Client: How does a binder grip a surface that combines acidic loops and an exposed strand with a small nonpolar patch on a helix? The target is a HicB-like antitoxin domain-containing protein from Thermaceae, and the design is an 89-residue minibinder.

The target sequence: MKRRYWVRVYEDPEEPGVWLAEVPAVPGVHSDGDTREEAIGNVLEALEGMLDALKRQGLPIPEPDGEWVEVEVNAA

The starting binder: MKRFRQIRPWLMEAAREPNPQKMLPAYAHILGVLKKRAKKHAGDPEVRELLRHVDKLERAVDRLEERGTEEDVATFRRDLRRLLEVMAR

Consultant: It has to complement those charges and cover nonpolar surface without leaving buried polar groups unpaired. All the structures and binding effects here are computed, not measured. Each mutant changes the binder and is compared with the baseline, the best design up to that point.

Client: Take W to Q at position 10 with P to Q at 25. Is that a gain, a loss or neutral for binding?

Consultant: A large predicted loss. W10, in the binder's first helix, lies against target L20, H30 and S31 and hydrogen-bonds to H30. P25, in the second helix, rests on target M50 and A53. The mutant has no reliable docking position. Glutamine probably covers these surfaces poorly, but either change could be responsible.

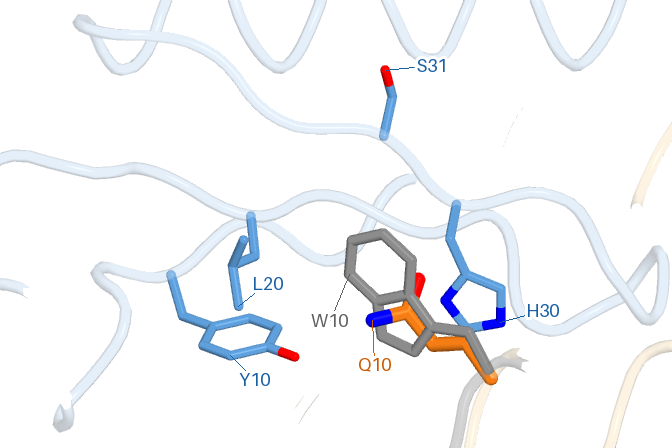
W to Q at position 10, overlaid on the baseline pose near target L20, H30 and S31, with the old side chain gray, the new one orange and target residues blue. Only one of the repeated predictions is pictured each time, with dashes for its possible hydrogen bonds; the description keeps to bonds found in a majority of the models.

Client: Tell me whether R to N at position 3, P to F at 25 and K to R at 40 gain or lose affinity.

Consultant: They are predicted to lose a great deal. The loop residue at 3 gives up its salt bridge to target E15, while R40 keeps the one to target D34. F25 touches target G49, M50 and A53, but binder E13 and H29 lose hydrogen bonds to the target backbone. The bulky ring may shift the binder, though its effect isn't isolated.

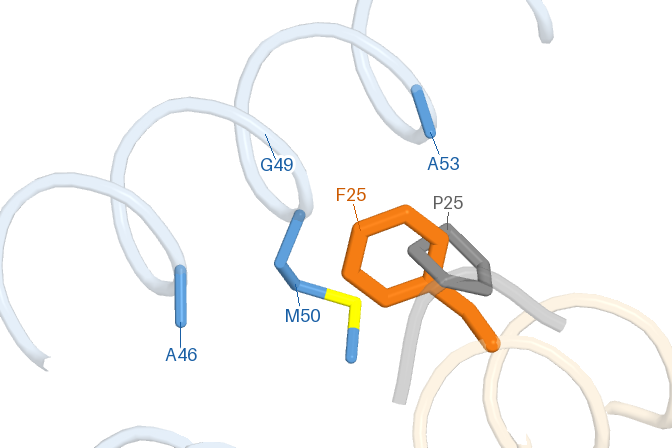
P to F at position 25, with target A46, G49, M50 and A53.

Client: Do K to R at position 2 and Q to H at 21 weaken or strengthen the association?

Consultant: They strengthen it in the model, and both enter the baseline. Position 2, in the opening loop, only grazes target E14 before and after. Position 21, in the second helix, likewise just brushes target Q57. These contacts don't explain the gain.

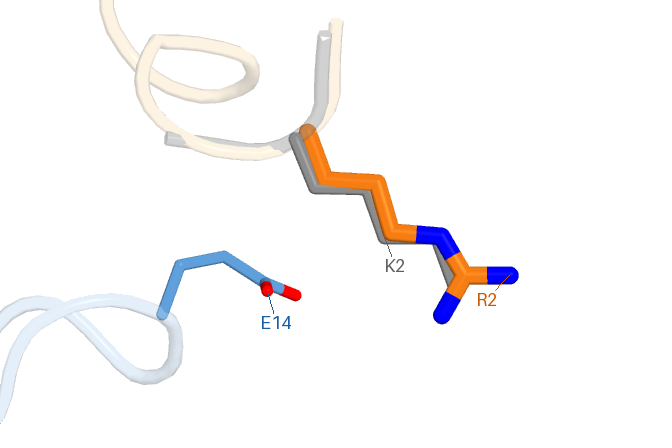
K to R at position 2, beside target E14.

Client: Do R to E at position 3 and K to R at 22 undermine what the baseline does well?

Consultant: Yes, severely, by prediction. R22 leans on target L59 as the lysine does. E3, however, forfeits the salt bridge to target E15 and sits at the fringe of that residue and target D12. Repulsion between acids is plausible, although the changes aren't separated.

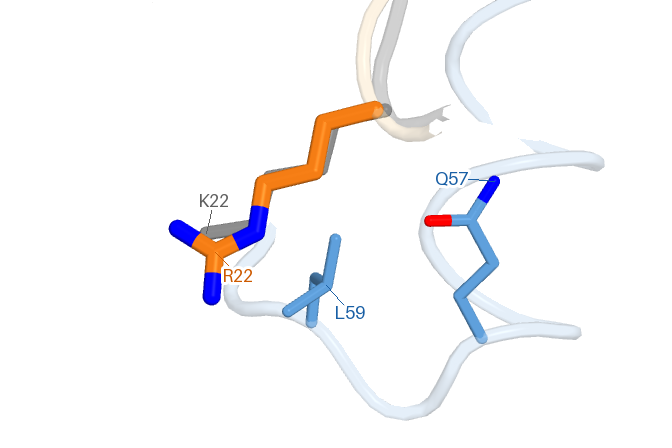
K to R at position 22, with target Q57 and L59.

Client: Would it bind better or worse with R to Y at position 3, W to T at 10 and K to H at 22?

Consultant: Much worse, the model suggests, and no dependable complex emerges. Tyrosine cannot form the salt bridge to target E15, threonine is probably too small to span target L20, H30 and S31, and histidine may fit target L59 differently. Any of these could contribute.

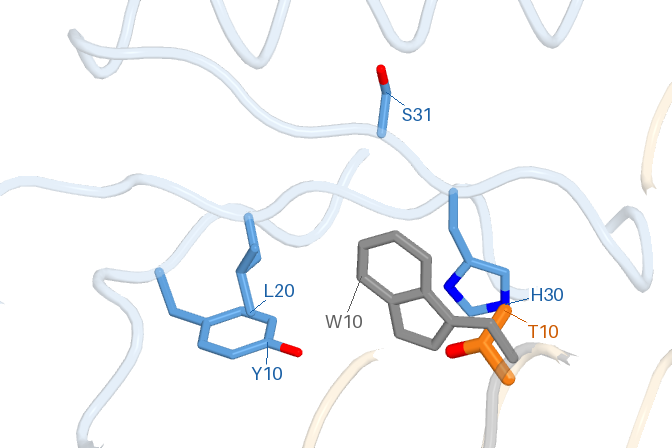
W to T at position 10, overlaid on the baseline pose near target L20, H30 and S31.

Client: How would you label R to L at position 2, Q to L at 6 and M to E at 23?

Consultant: As a heavy predicted loss, with the binder's placement unresolved. In the baseline, R2 skims target E14, Q6 in the first helix meets target D12, P13 and L20, and M23 touches target M50. Removing a positive charge near an acid and adding a negative one beside methionine could both be costly.

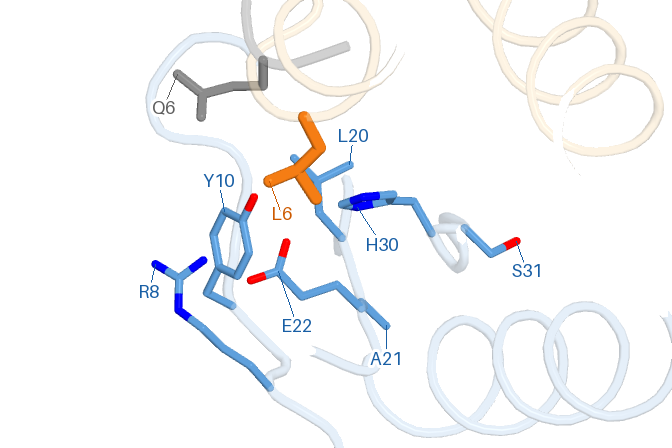
Q to L at position 6, overlaid on the baseline pose near target Y10, L20, H30 and S31.

Client: Is affinity gained or lost with P to R at position 25 and R to F at 37?

Consultant: Predicted affinity falls sharply, and the pose becomes uncertain. Arginine puts a long, charged side chain where proline meets target A53. R37, further along the second helix, contacts target V18 and pairs with target D12 in this baseline. Phenylalanine might manage the nonpolar contact, but cannot supply the charge.

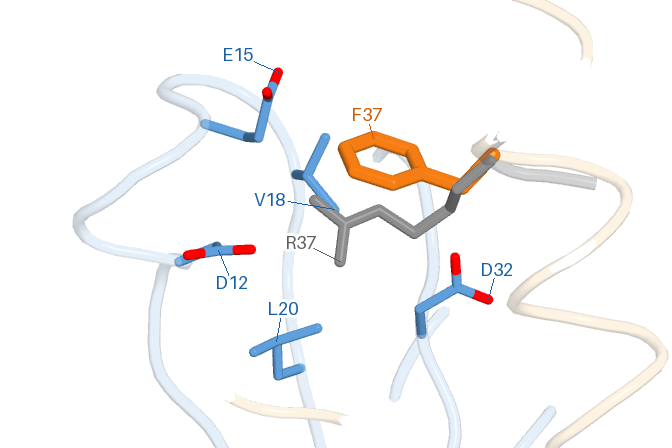
R to F at position 37, overlaid on the baseline pose near target D12, V18 and D32.

Client: Is the association weaker or stronger with K to R at position 56, L to A at 57 and E to R at 58?

Consultant: Stronger, as computed, so all three are carried forward. They lie in the third helix and have no persistent target contact before or after. Extra positive charge might suit the acidic site, or the helices might settle differently, but the contacts offer no explanation.

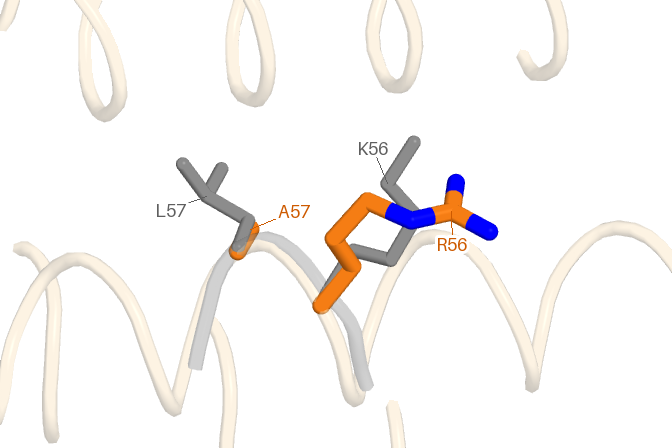
K to R at position 56 and L to A at 57, with no target residue near enough to draw.

Client: Does A to E at position 26 undercut the baseline?

Consultant: Yes, predicted binding suffers badly, and the model cannot place the binder with confidence. A26, in the second helix, sits against target G28. Glycine allows a close approach to the backbone, so I infer there is little room for a larger, charged group.

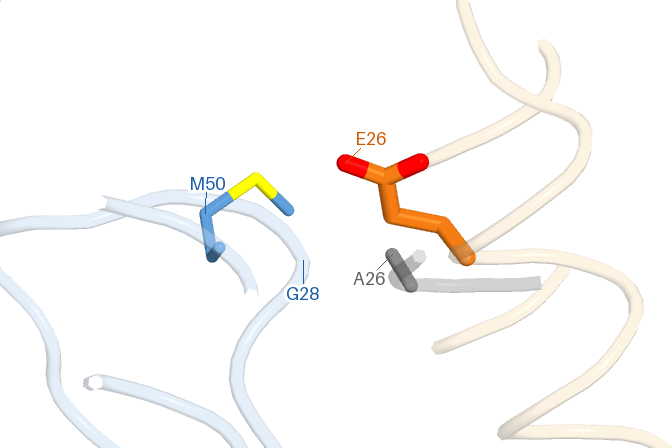
A to E at position 26, with target G28 and M50.

Client: Better or worse after E to A at position 13 and K to A at 36?

Consultant: Far worse in the prediction, with no trustworthy pose. Binder E13, in the first helix, touches target P27 and hydrogen-bonds to target H30 and the backbone of G28. Binder K36 forms a salt bridge with target D32. Alanine can make none of those polar links, though their separate worth is unknown.

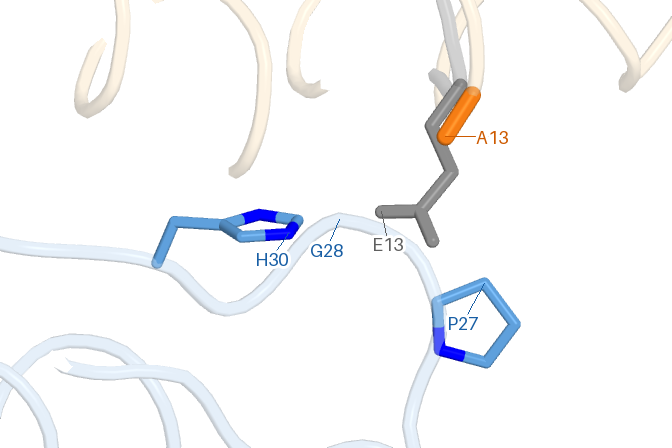
E to A at position 13, with target P27, G28 and H30.

Client: Gain, loss or neutral for R to Q at position 3 with V to F at 33?

Consultant: A steep computed loss, without a settled binding arrangement. Glutamine lacks the charge R3 offers target E15. V33, in the second helix, lies against target D32, where a large ring might crowd the strand. The two effects can't be told apart.

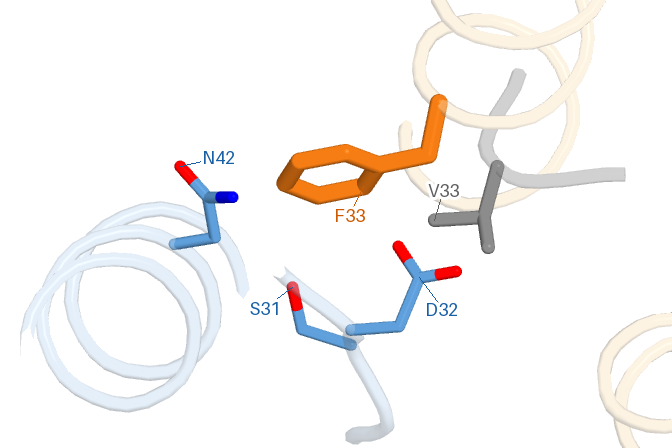
V to F at position 33, with target S31, D32 and N42.

Client: Tell me whether Q to Y at position 6 gains or loses affinity.

Consultant: It gains predicted affinity and joins the baseline. Glutamine contacts target D12, P13 and L20, whereas tyrosine lies across target V18, L20 and D32 and hydrogen-bonds to D32. A ring with a polar tip seems well suited to nonpolar residues bordered by an acid.

Binder R2 and R5 also gain salt bridges to target E14 and D12, respectively. Binder R3 loses its bridge to target E15, V33 leaves target D32, and H29 loses its backbone hydrogen bond, so those contacts appear dispensable here.

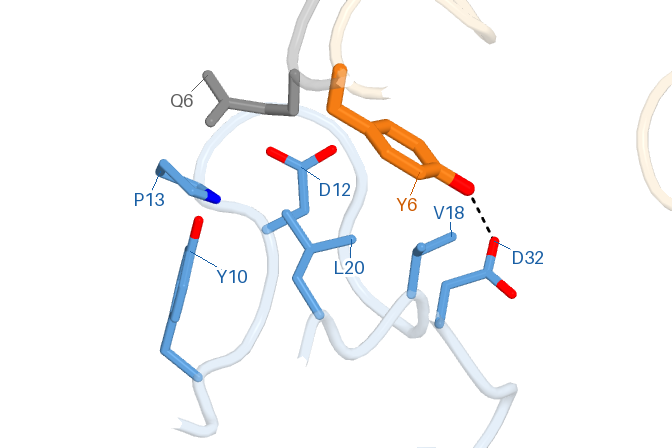
Q to Y at position 6, with target D12, P13, V18, L20 and D32.

Client: Do Y to F at position 6 and R to P at 37 weaken or strengthen the association?

Consultant: They weaken it greatly in the model, leaving no credible pose. Phenylalanine lacks the hydroxyl that bonds to target D32. Proline removes R37's salt bridges to target D32 and D34 and its hydrogen bond to the backbone of target G33, and may distort the helix. This mutant therefore can't tell us what the hydroxyl alone is worth.

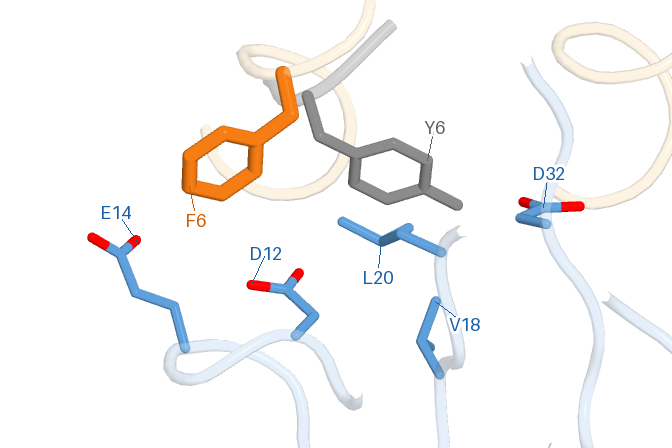
Y to F at position 6, overlaid on the baseline pose near target V18, L20 and D32.

Client: Is the baseline undermined by E to L at position 13, H to F at 29 and K to L at 40?

Consultant: Yes, to a large degree in the prediction, and docking is unreliable. The nonpolar replacements cannot reproduce E13's hydrogen bonds to target G28 and H30, H29's to target S31, or K40's salt bridge to target D34. Together they probably leave polar target groups without partners.

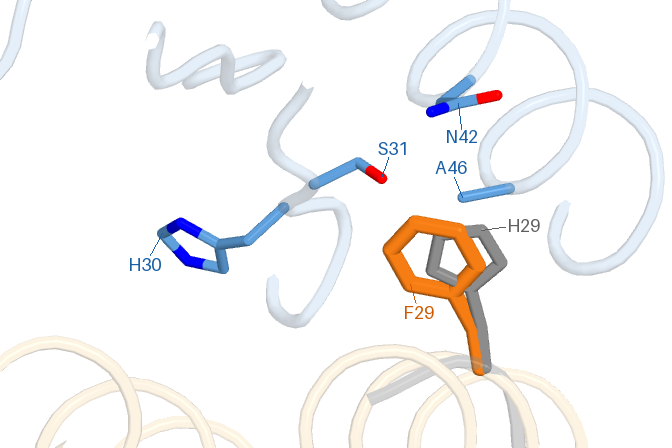
H to F at position 29, overlaid on the baseline pose near target H30, S31, N42 and A46.

Client: Would it bind better or worse after Y to R at position 6?

Consultant: Worse, by prediction. Arginine pairs with target D12 and touches target P13 and L20, but gives up tyrosine's contacts with target V18 and D32. Binder K36 and R37 gain salt bridges, while R5 loses its bridge to target D12 and R37 leaves target V18. The ring's fit seems to count for more than added charge.

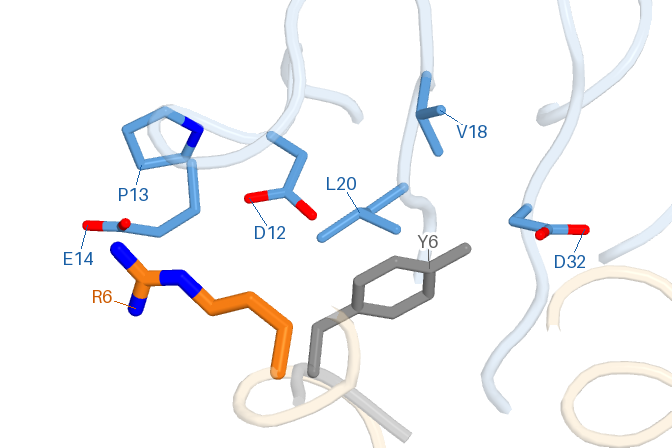
Y to R at position 6, with target D12, P13, V18, L20 and D32.

Client: Label H to S at position 21 as gain, loss or neutral.

Consultant: Roughly neutral in the model, so H21 stays. The baseline has a backbone hydrogen bond between this residue and target Q57, whereas serine makes only glancing contact. That bond apparently contributes little.

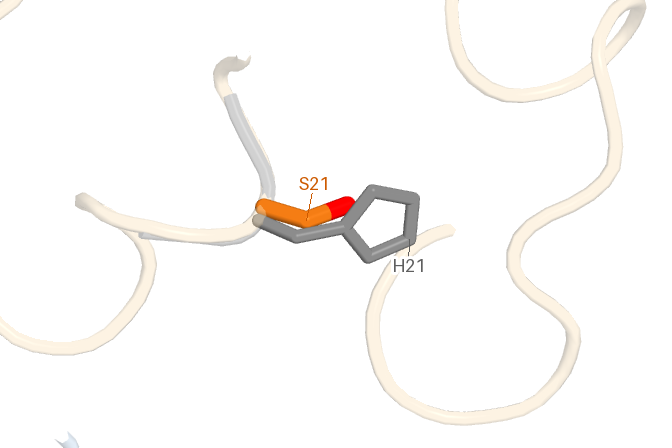
H to S at position 21, with no target residue near enough to draw.

Client: Does W to H at position 10 gain or lose affinity?

Consultant: It loses much of its predicted affinity, and no clear pose remains. Histidine is aromatic and can hydrogen-bond, but is smaller and more polar than tryptophan. Broad coverage of target L20, H30 and S31 probably matters, which also fits the mutants carrying glutamine or threonine here.

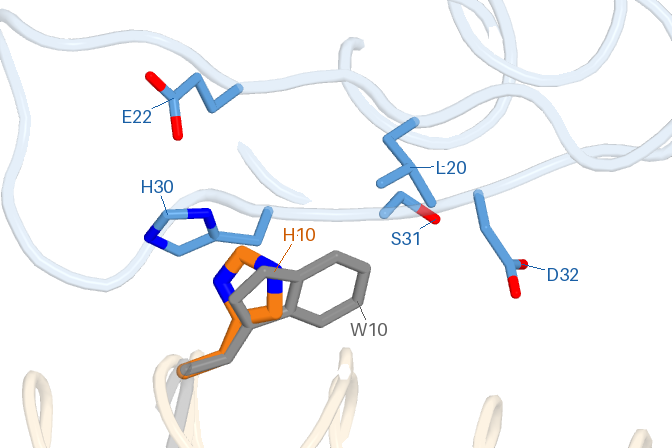
W to H at position 10, overlaid on the baseline pose near target L20, H30 and S31.

Client: Does P to K at position 25 weaken or strengthen the association?

Consultant: It weakens the modelled association. Lysine touches target G49, M50 and A53 just as proline does, and binder K22 gains contact with target L54. Yet binder E13 loses its hydrogen bond to the target G28 backbone, as it does in the mutant with F25. Compact proline may let both helices seat properly.

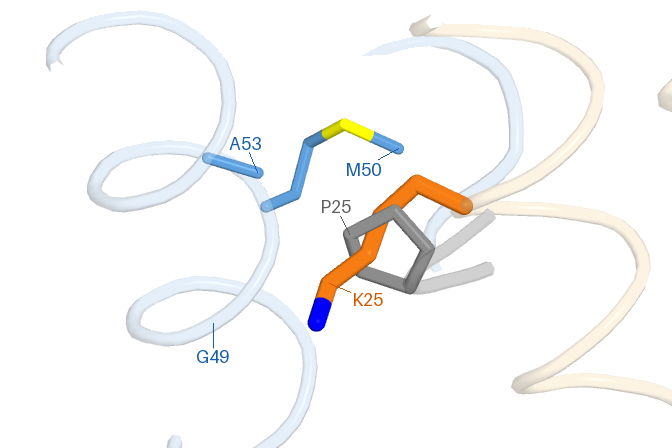
P to K at position 25, with target G49, M50 and A53.

Client: Does R to Q at position 37 undermine the baseline?

Consultant: Yes, the predicted setback is large, and the binder has no convincing placement. Arginine touches target V18, bridges to target D32 and D34, and hydrogen-bonds to the target G33 backbone. Glutamine is shorter and neutral, so reach and charge both seem relevant, consistent with the phenylalanine and proline mutants.

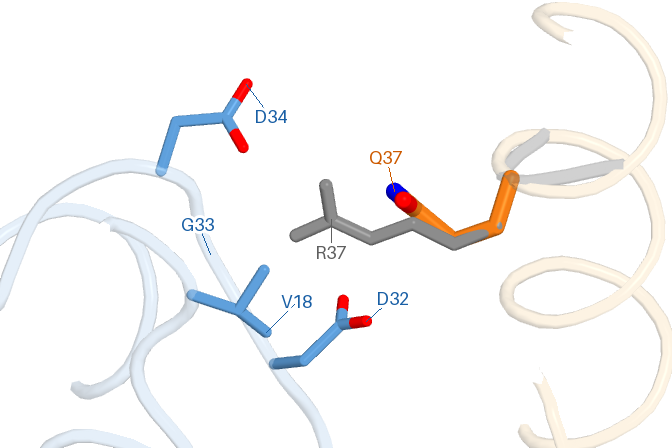
R to Q at position 37, overlaid on the baseline pose near target V18, D32, G33 and D34.

Client: Which design comes out best overall?

Consultant: The one with K to R at position 2, Q to Y at 6, Q to H at 21, K to R at 56, L to A at 57 and E to R at 58. It is predicted to bind far better than the start, with a confidently modelled interface.

Its sequence: MRRFRYIRPWLMEAAREPNPHKMLPAYAHILGVLKKRAKKHAGDPEVRELLRHVDRARRAVDRLEERGTEEDVATFRRDLRRLLEVMAR

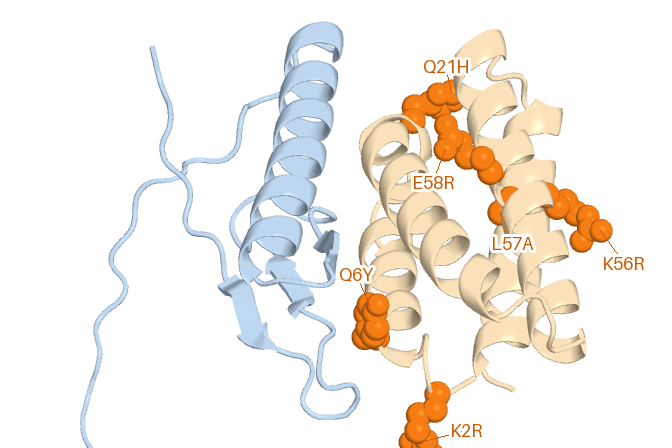
The final complex, with the target pale blue, the binder pale orange and the side chains that differ from the start as orange spheres.

Client: So what does this target want from a binder?

Consultant: The predictions favor tyrosine at binder position 6, covering target V18 and L20 while bonding to D32, and tryptophan at 10, across target L20, H30 and S31. They favor arginine at 37 for target D32 and D34, and compact residues at 25 and 26, proline and alanine, against the target helix and G28. Single changes support each of these.

The evidence is less direct for binder E13 and H29 as hydrogen-bond partners, K22 and M23 against target L59 and M50, and R2, R5 and K40 facing the target's acids. Position 21 tolerates histidine or serine.

The predictions argue against shrinking the ring at 10, putting long, charged side chains at 25 or 26, neutralizing 37, or stripping several polar partners at once. Positive charge seems useful near the acids, but not at the expense of tyrosine's fit at 6.